The target is a PPOX class F420-dependent oxidoreductase from Actinomycetota.

Target sequence: MTAPDTSALDAAKYVALTTFRRNGDPVTTPIWTVQHMDGWACTTGPESGKVKRLRHTARIEVAPCDFQGRVADDAPRFLGTGRVVTDRAEFSKISKAVSKKYWILSTAMDLWEQVASLFRTRETEGAVAWTVDGPA

Starting nanobody, numbered sequentially along the chain: QVQLQESGGGLVQPGGSLRLSCAASGSFFIFVGMGWYRQTPGNQRELVATIFSGGGTIYADSLKGRFTISRENAENTVYLQMNSLKPEDTAIYYCKYNVMFSPGEYGGYWGQGTQVTVSS

Here is the predicted structure of the unmutated complex.
């Protein structure tokens, strides 16, 4: 099998990342995505569900999606391997890439989202990274 | 890693004015807003004012129009203009820089605080 064509992931603004519970149940969330090393990464809370699941199970699935996580019927889908980022220098590179790619969202948030953000639980910084193994 | 530098605090007589400033450096996350909180001994930090990335503002009800928050274009610096200061405004004032980590995931960074003292 030839290497998968992952250009859709490089072009995506959001991806639906699927991580798995120990019993095999999938959990899919929309995430930001940046190129990182020979794969991709995103920032997230260090105790988020996706981080907890990746500590047990490295398997992931990923597809381009909209802001709400909706994947088009004809969107390419991929199987992959994810990990929790624990190195501080690696985290810094991911954080800078996320900021560079998504800075304009600060001007697009509506007032309700902005006000709601003040009342959310504070989390320390975290990140995950993944690579693609093949088409799904 | 956002670093915040507060300035402008100090001692002032009742009825006086102060202008606090907070400059943010670093850029790891999507900016949502910046604001000010204050804290007296034995109490939790309370919101004073926030200005959001889109320009909207909110204020604590207790300010009664005496304080104004503003932000410099093209800079990550916010100001709090405090007029008609009263002894009950005495507190440590903290800057907070609010960010988004990923869709629906929020956090923030706090400054070290600057003391404002209103006494005769």
């Amino acid at each position: 099998m030839t290497a998968p064509d992952t250009s859709a992931l490089d072009a995506a603004k959001y991806v639906a990342l699927t991580t798995f519970r120990r019993n095999g149940d999938p959990v899919t969330t929309p995430i930001w995505t940046v190129q990182h090393m020979d794969g991709w990464a995103c920032t997230t809370g260090p105790e988020s569900g996706k981080v907890k699941r990746l500590r047990h199970t490295a398997r992931i699935e990923v597809a381009p999606c909209d802001f709400q996580g909706r994947v088009a019927d004809d969107a390419p889908r991929f199987l992959g391997t994810g990990r929790v980022v624990t190195d501080r220098a690696e985290f810094s590179k991911i954080s800078k890439a996320v900021s560079k790619k998504y800075w304009i969202l600060s001007t697009a948030m509506d007032l309700w989202e902005q006000v709601a953000s003040l009342f959310r639980t504070r989390e320390t910084e975290g990140a995950v990274a993944w690579t693609v193994d093949g088409p799904a | 890693q956002v670093q915040l530098q507060e300035s402008g605090g100090g001692l002032v007589q009742p009825g006086g004015s102060l202008r606090l400033s907070c400059a943010a450096s670093g850029s790891f996350f999507i900016f949502v807003g910046m604001g000010w909180y204050r804290q007296t001994p034995g109490n939790q930090r309370e919101l004073v004012a926030t200005i959001f990335s889109g320009g909207g503002t909110i204020y604590a009800d207790s300010l009664k129009g005496r304080f104004t928050i503003s932000r410099e274009n093209a800079e990550n610096t916010v100001y709090l203009q405090m007029n008609s200061l009263k002894p009950e405004d005495t507190a440590i004032y903290y800057c907070k820089y609010n960010v988004m980590f990923s869709p629906g995931e929020y956090g923030g960074y706090w400054g070290q605080g600057t003391q404002v003292t209103v006494s005769s």

All structures here are computer predictions, and every effect is calculated from the modelled interface rather than measured.

## Round 1: positions 34 and 105

The binder's methionine 34 changes to valine and glutamate 105 to aspartate. Met34 has no consistent target contact, while Glu105, in CDR3, hydrogen-bonds to target Thr44 and forms a salt bridge with Lys50.

The variant underperforms in silico, with no reliable binding mode, so the starting design remains the incumbent. Aspartate keeps the charge but may be too short to reach both partners, though Val34 could also be responsible.

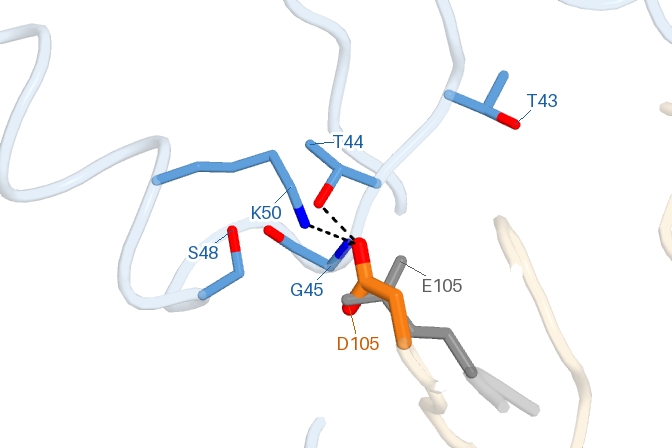
Glutamate 105 to aspartate near target Thr44 and Lys50, with the old side chain gray, the new one orange and target residues blue. Here and below, any dashes link polar atoms that lie close in one sampled model; the text goes by what most predictions agree on, which may be fewer bonds.

## Round 2: positions 30, 53 and 109

The substitutions are isoleucine 30 to valine, serine 53 to arginine and tyrosine 109 to leucine. In CDR1, Ile30 lies against target Trp32, Tyr102, Trp103, Leu105 and Ser106. Ser53, in CDR2, hydrogen-bonds to the target's Ser106 backbone, and Tyr109, in CDR3, to Glu125.

Predicted affinity rises, and this becomes the incumbent. Val30 keeps the three aromatic partners, while Leu109 trades Glu125 for contact with Thr124. Arg53 rests against target Trp103 and Thr107 and hydrogen-bonds to Ser106 and the Trp103 backbone. Its longer reach may explain the gain, but it is not tested alone.

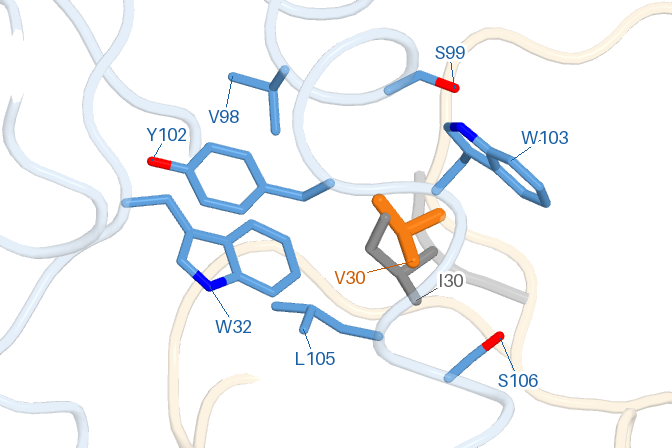
Isoleucine 30 to valine beside target Trp32, Tyr102 and Trp103.

## Round 3: positions 28, 52 and 53

Phenylalanine 28 changes to tryptophan, phenylalanine 52 to leucine and arginine 53 to lysine. Phe28 touches target Ser95 and Lys96, Phe52 meets Gln114 and Leu118, and Arg53 spans Trp103, Ser106 and Thr107.

The combination is predicted to weaken binding and is dropped. Trp28 retains only a backbone hydrogen bond to Ser95, and Leu52 loses Leu118. Lys53 preserves both hydrogen bonds but no longer lies against Trp103. Poorer packing along the target's helices is a plausible cause.

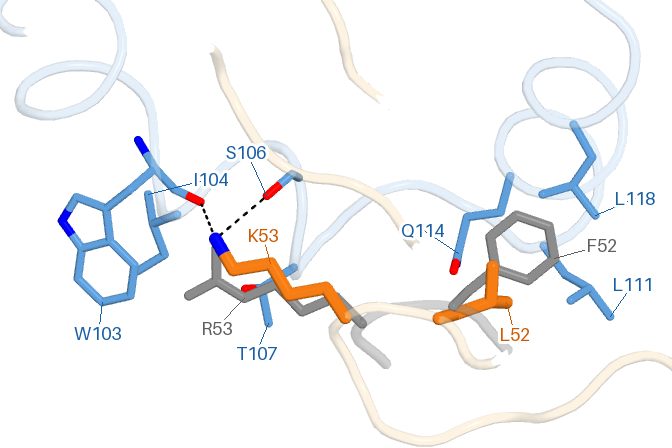
Arginine 53 to lysine and phenylalanine 52 to leucine, with target Trp103, Ser106, Gln114 and Leu118.

## Round 4: positions 30, 106 and 108

This round takes valine 30 to threonine, tyrosine 106 to methionine and glycine 108 to lysine. Val30 faces the target's aromatic cluster. In CDR3, Tyr106 contacts target Met109, Ala116, Ser117 and Arg120, and Gly108 grazes Thr121, Arg122 and Thr124.

Predicted affinity falls sharply, the complex becomes uncertain, and the incumbent stays. Threonine's hydroxyl may suit the aromatic patch poorly, methionine lacks tyrosine's broad ring, and lysine could be repelled by Arg122.

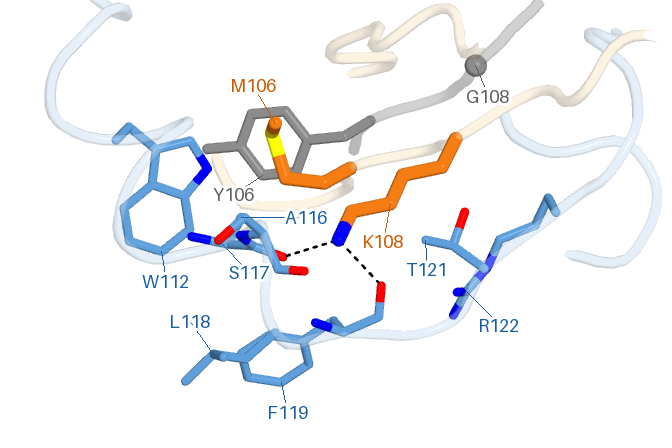
Tyrosine 106 to methionine and glycine 108 to lysine near target Ser117, Thr121 and Arg122.

## Round 5: positions 28 and 53

Phenylalanine 28 goes to glycine and arginine 53 back to serine. The former touches target Ser95 and Lys96, the latter Trp103, Ser106 and Thr107.

The pair underperforms badly in silico and is discarded, its placement unresolved. Serine served in the starting design, so losing arginine's reach may matter more alongside the other changes.

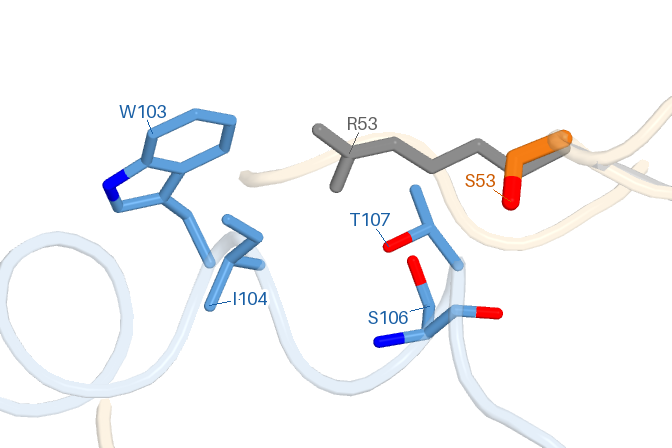
Arginine 53 to serine, overlaid on the incumbent's pose near target Trp103 and Ser106.

## Round 6: positions 53, 101 and 105

Next come arginine 53 to aspartate, phenylalanine 101 to tryptophan and glutamate 105 to leucine. Arg53 bonds to target Trp103 and Ser106, Phe101 covers Thr43, Thr44, Gly45 and Thr124, and Glu105 pairs with Lys50.

Binding is predicted to weaken greatly, with no dependable structure, and the incumbent holds. Leucine cannot form the salt bridge, aspartate probably cannot span arginine's contacts, and tryptophan may be too bulky.

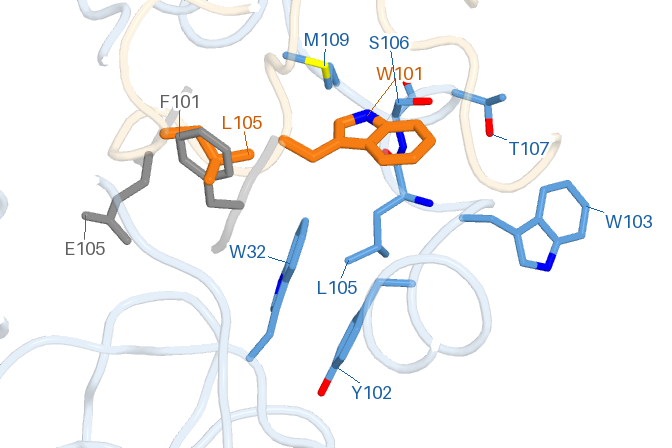
Phenylalanine 101 to tryptophan and glutamate 105 to leucine, overlaid on the incumbent's pose, with target Trp32, Tyr102 and Trp103 drawn.

## Round 7: positions 58 and 107

Isoleucine 58 changes to leucine and glycine 107 to tyrosine. Ile58 brushes target Val115 and Leu118, and Gly107 skims Thr121 and Arg122.

The variant falls far below the incumbent in predicted affinity and cannot be placed reliably. Such light contacts do not explain this, although CDR3 may need glycine's flexibility.

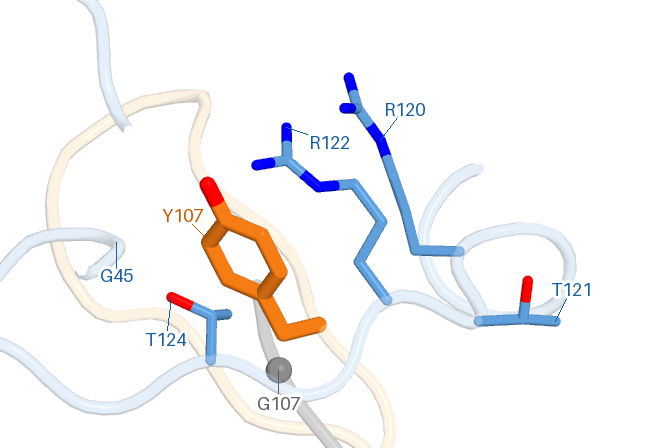
Glycine 107 to tyrosine beside target Thr121 and Arg122.

## Round 8: positions 96, 101 and 103

CDR3 receives lysine 96 to threonine, phenylalanine 101 to serine and proline 103 to phenylalanine. Lys96 touches target Thr121, Phe101 covers Thr43 through Gly45, and Pro103 sits against Tyr14, Pro30, Ile31 and Trp32.

Predicted affinity drops steeply and the binding mode is unclear, so none is kept. Serine removes a large packing surface, which could be the cost, but the three effects are confounded.

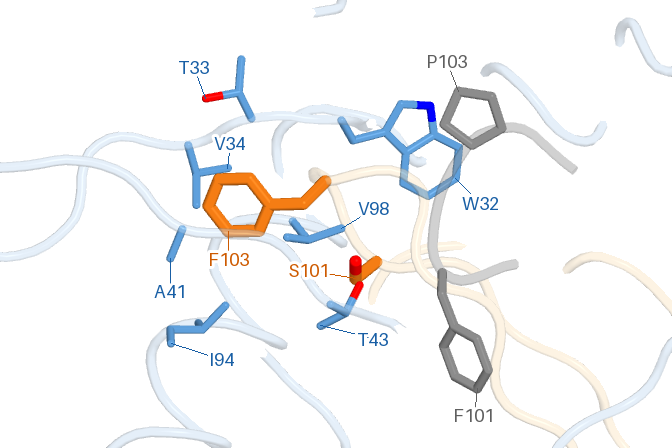
Phenylalanine 101 to serine and proline 103 to phenylalanine, overlaid on the incumbent's pose, with target Trp32 and Thr43.

## Round 9: positions 102 and 103

Serine 102 changes to asparagine and proline 103 to phenylalanine. Ser102 hydrogen-bonds to the backbone of target Trp32 and Thr43, while Pro103 meets Tyr14, Pro30, Ile31 and Trp32.

This design outperforms the incumbent in silico and replaces it. Asn102 keeps both hydrogen bonds and adds packing against Ile31 and Trp32. Phe103 retains proline's partners and reaches target Phe67, probably filling the hydrophobic patch better. Its presence here suggests that round 8 suffered from its other substitutions.

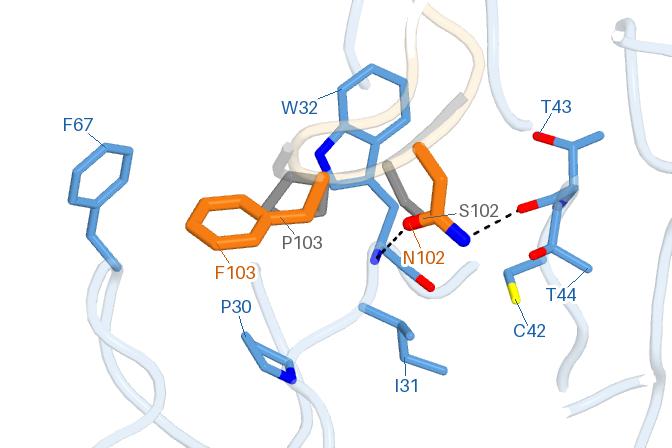
Proline 103 to phenylalanine and serine 102 to asparagine among target Ile31, Trp32, Thr43 and Phe67.

## Round 10: positions 50, 103 and 107

The substitutions are threonine 50 to leucine, phenylalanine 103 to methionine and glycine 107 to serine. Thr50 touches target Leu118, Phe103 occupies the patch around Trp32 and Phe67, and Gly107 lightly contacts Thr121, Arg122 and Thr124.

Together they are predicted to weaken binding severely, leaving the pose in doubt and the incumbent unchanged. Flexible methionine may fit less snugly than a ring, and glycine's loss may again strain the loop.

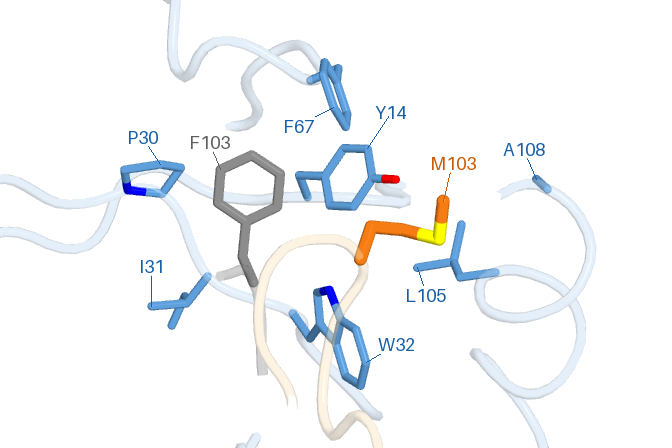
Phenylalanine 103 to methionine, overlaid on the incumbent's pose near target Tyr14, Trp32 and Phe67.

## Round 11: positions 52 and 98

Phenylalanine 52 goes to tyrosine and asparagine 98 to phenylalanine. Phe52 rests on target Gln114 and Leu118, and Asn98 just reaches Leu118.

In silico the variant underperforms by a wide margin, lacks a trustworthy pose and is set aside. Both side chains grow near Leu118, so crowding is possible.

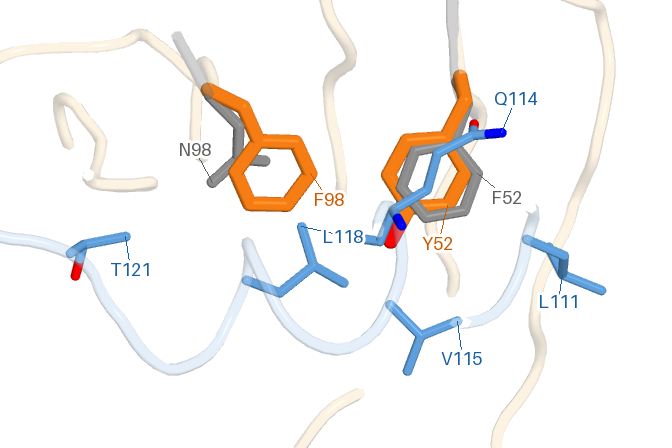
Phenylalanine 52 to tyrosine and asparagine 98 to phenylalanine, overlaid on the incumbent's pose near target Gln114 and Leu118.

## Round 12: positions 28, 30 and 106

Phenylalanine 28 changes to isoleucine, valine 30 to isoleucine and tyrosine 106 to leucine. Phe28 touches target Ser95 and Lys96, Val30 the aromatic cluster, and Tyr106 Met109, Ser117 and Arg120.

A large fall in predicted affinity, with no settled binding mode, leaves the incumbent in place. The starting design accommodates Ile30, making the loss of the Tyr106 ring a likelier, though unproven, cause.

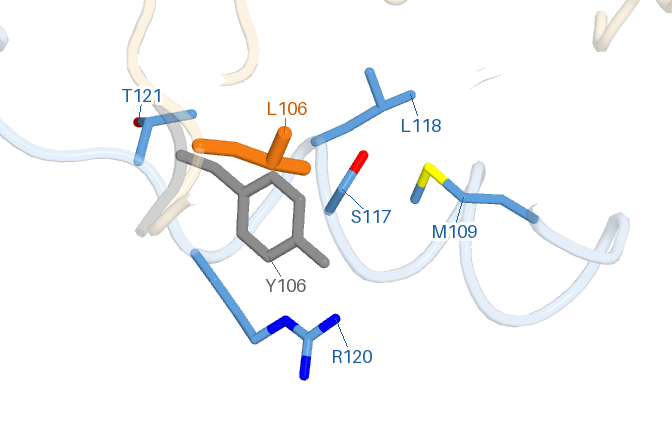
Tyrosine 106 to leucine, overlaid on the incumbent's pose near target Met109, Ser117 and Arg120.

## Round 13: positions 28, 29, 98 and 109

This round combines phenylalanine 28 to leucine, phenylalanine 29 to glycine, asparagine 98 to threonine and leucine 109 to tyrosine. Phe28 contacts target Ser95 and Lys96, and Phe29 meets Phe91, Ser99 and Thr124. Asn98 and Leu109 only graze Leu118 and Thr124, respectively.

Predicted affinity rises sharply, giving a new incumbent. Leu28 and Gly29 largely leave the interface. Thr98 settles against target Leu118, and the restored Tyr109 touches Glu123 and hydrogen-bonds to Glu125. The binder's Phe52 also gains Leu111, and its Lys96 bonds to Thr121. Shedding CDR1 bulk may let the other loops seat better, though no substitution is isolated.

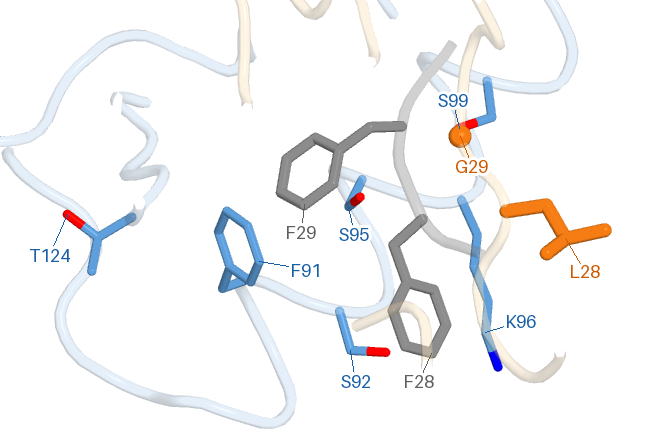
Phenylalanine 29 to glycine and phenylalanine 28 to leucine near target Phe91, Ser95, Lys96 and Ser99.

## Round 14: positions 54, 98 and 109

Glycine 54 changes to tryptophan, threonine 98 to serine and tyrosine 109 to arginine. Gly54 brushes target Gln114, Thr98 touches Leu118, and Tyr109 engages Glu123 and Glu125.

The set is predicted to weaken binding greatly and is dropped, its structure uncertain. Tryptophan may crowd the target helix, and serine lacks threonine's methyl group. Arginine's charge suits the glutamates in principle but does not rescue the combination.

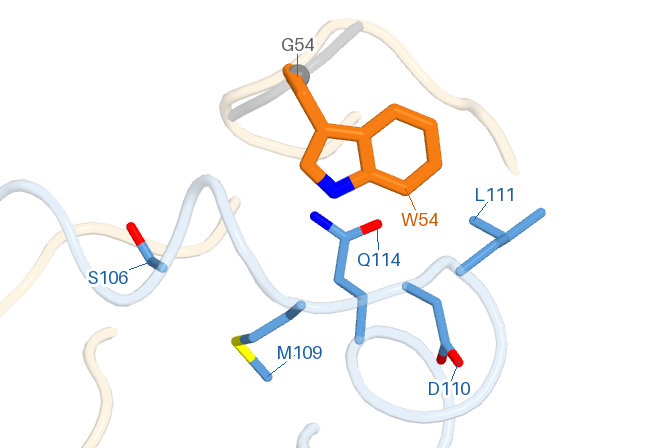
Glycine 54 to tryptophan, overlaid on the incumbent's pose near target Leu111 and Gln114.

## Round 15: positions 98 and 103

Threonine 98 goes to lysine and phenylalanine 103 to histidine. Thr98 lies against target Leu118, and Phe103 against Tyr14, Pro30, Ile31, Trp32 and Phe67.

The incumbent stays, as this variant underperforms heavily in silico and finds no convincing placement. Both substitutions bring more polar groups to hydrophobic partners, probably making burial costly.

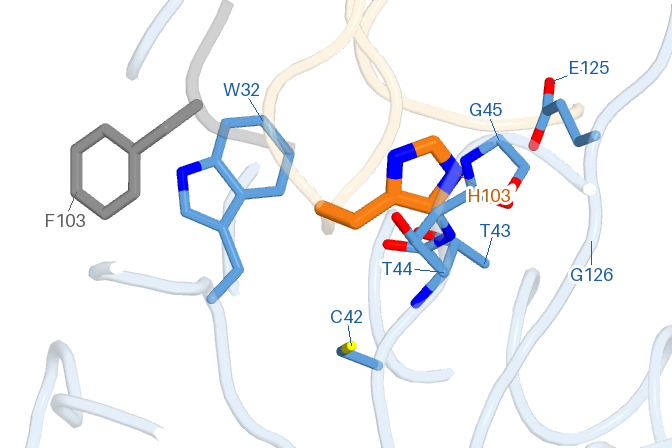
Phenylalanine 103 to histidine, overlaid on the incumbent's pose, with target Trp32, Thr43 and Thr44.

## Round 16: positions 103 and 106

Phenylalanine 103 changes to tyrosine and tyrosine 106 to asparagine. Phe103 occupies the same hydrophobic patch, and Tyr106 contacts target Met109, Ser117, Arg120 and Thr121.

Predicted affinity falls far, and without a reliable pose the pair is dropped. The added hydroxyl may fit the patch poorly, while asparagine probably cannot replace a ring's packing.

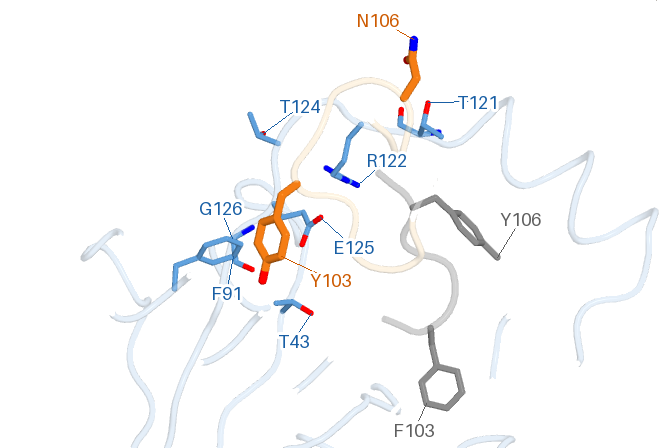
Phenylalanine 103 to tyrosine and tyrosine 106 to asparagine, overlaid on the incumbent's pose, with target Thr43, Thr121 and Arg122.

## What the predictions favor

The best design comes from round 13. It far outperforms the start in silico, with a confidently modelled interface.

Final sequence: QVQLQESGGGLVQPGGSLRLSCAASGSLGVFVGMGWYRQTPGNQRELVATIFRGGGTIYADSLKGRFTISRENAENTVYLQMNSLKPEDTAIYYCKYTVMFNFGEYGGYWGQGTQVTVSS

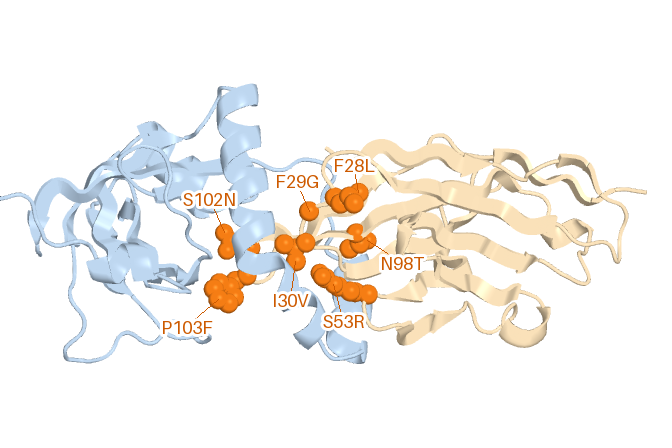
The final complex, with the target pale blue, the binder pale orange and side chains that differ from the start as orange spheres.

Because substitutions come in groups, these preferences are inferences. The predictions favor a CDR3 with hydrophobic rings: Phe101 over target Thr43 through Gly45, Phe103 against Trp32 and Phe67, and Tyr106 beside Met109 and Arg120. Its polar anchors are Asn102 at the target's Trp32 and Thr43 backbone, Glu105 at Lys50, Lys96 at Thr121 and Tyr109 at Glu125.

Along the target's helices, they favor a small hydrophobic Val30 against Tyr102 and Trp103, a long Arg53 reaching Trp103 and Ser106, and Phe52 with a compact Thr98 around Leu118. Large rings at binder positions 28 and 29 appear dispensable.

They argue against removing the rings at 101 and 106, placing polar groups at 103, shortening or neutralizing Glu105, and adding side chains to the glycines at 54, 107 and 108.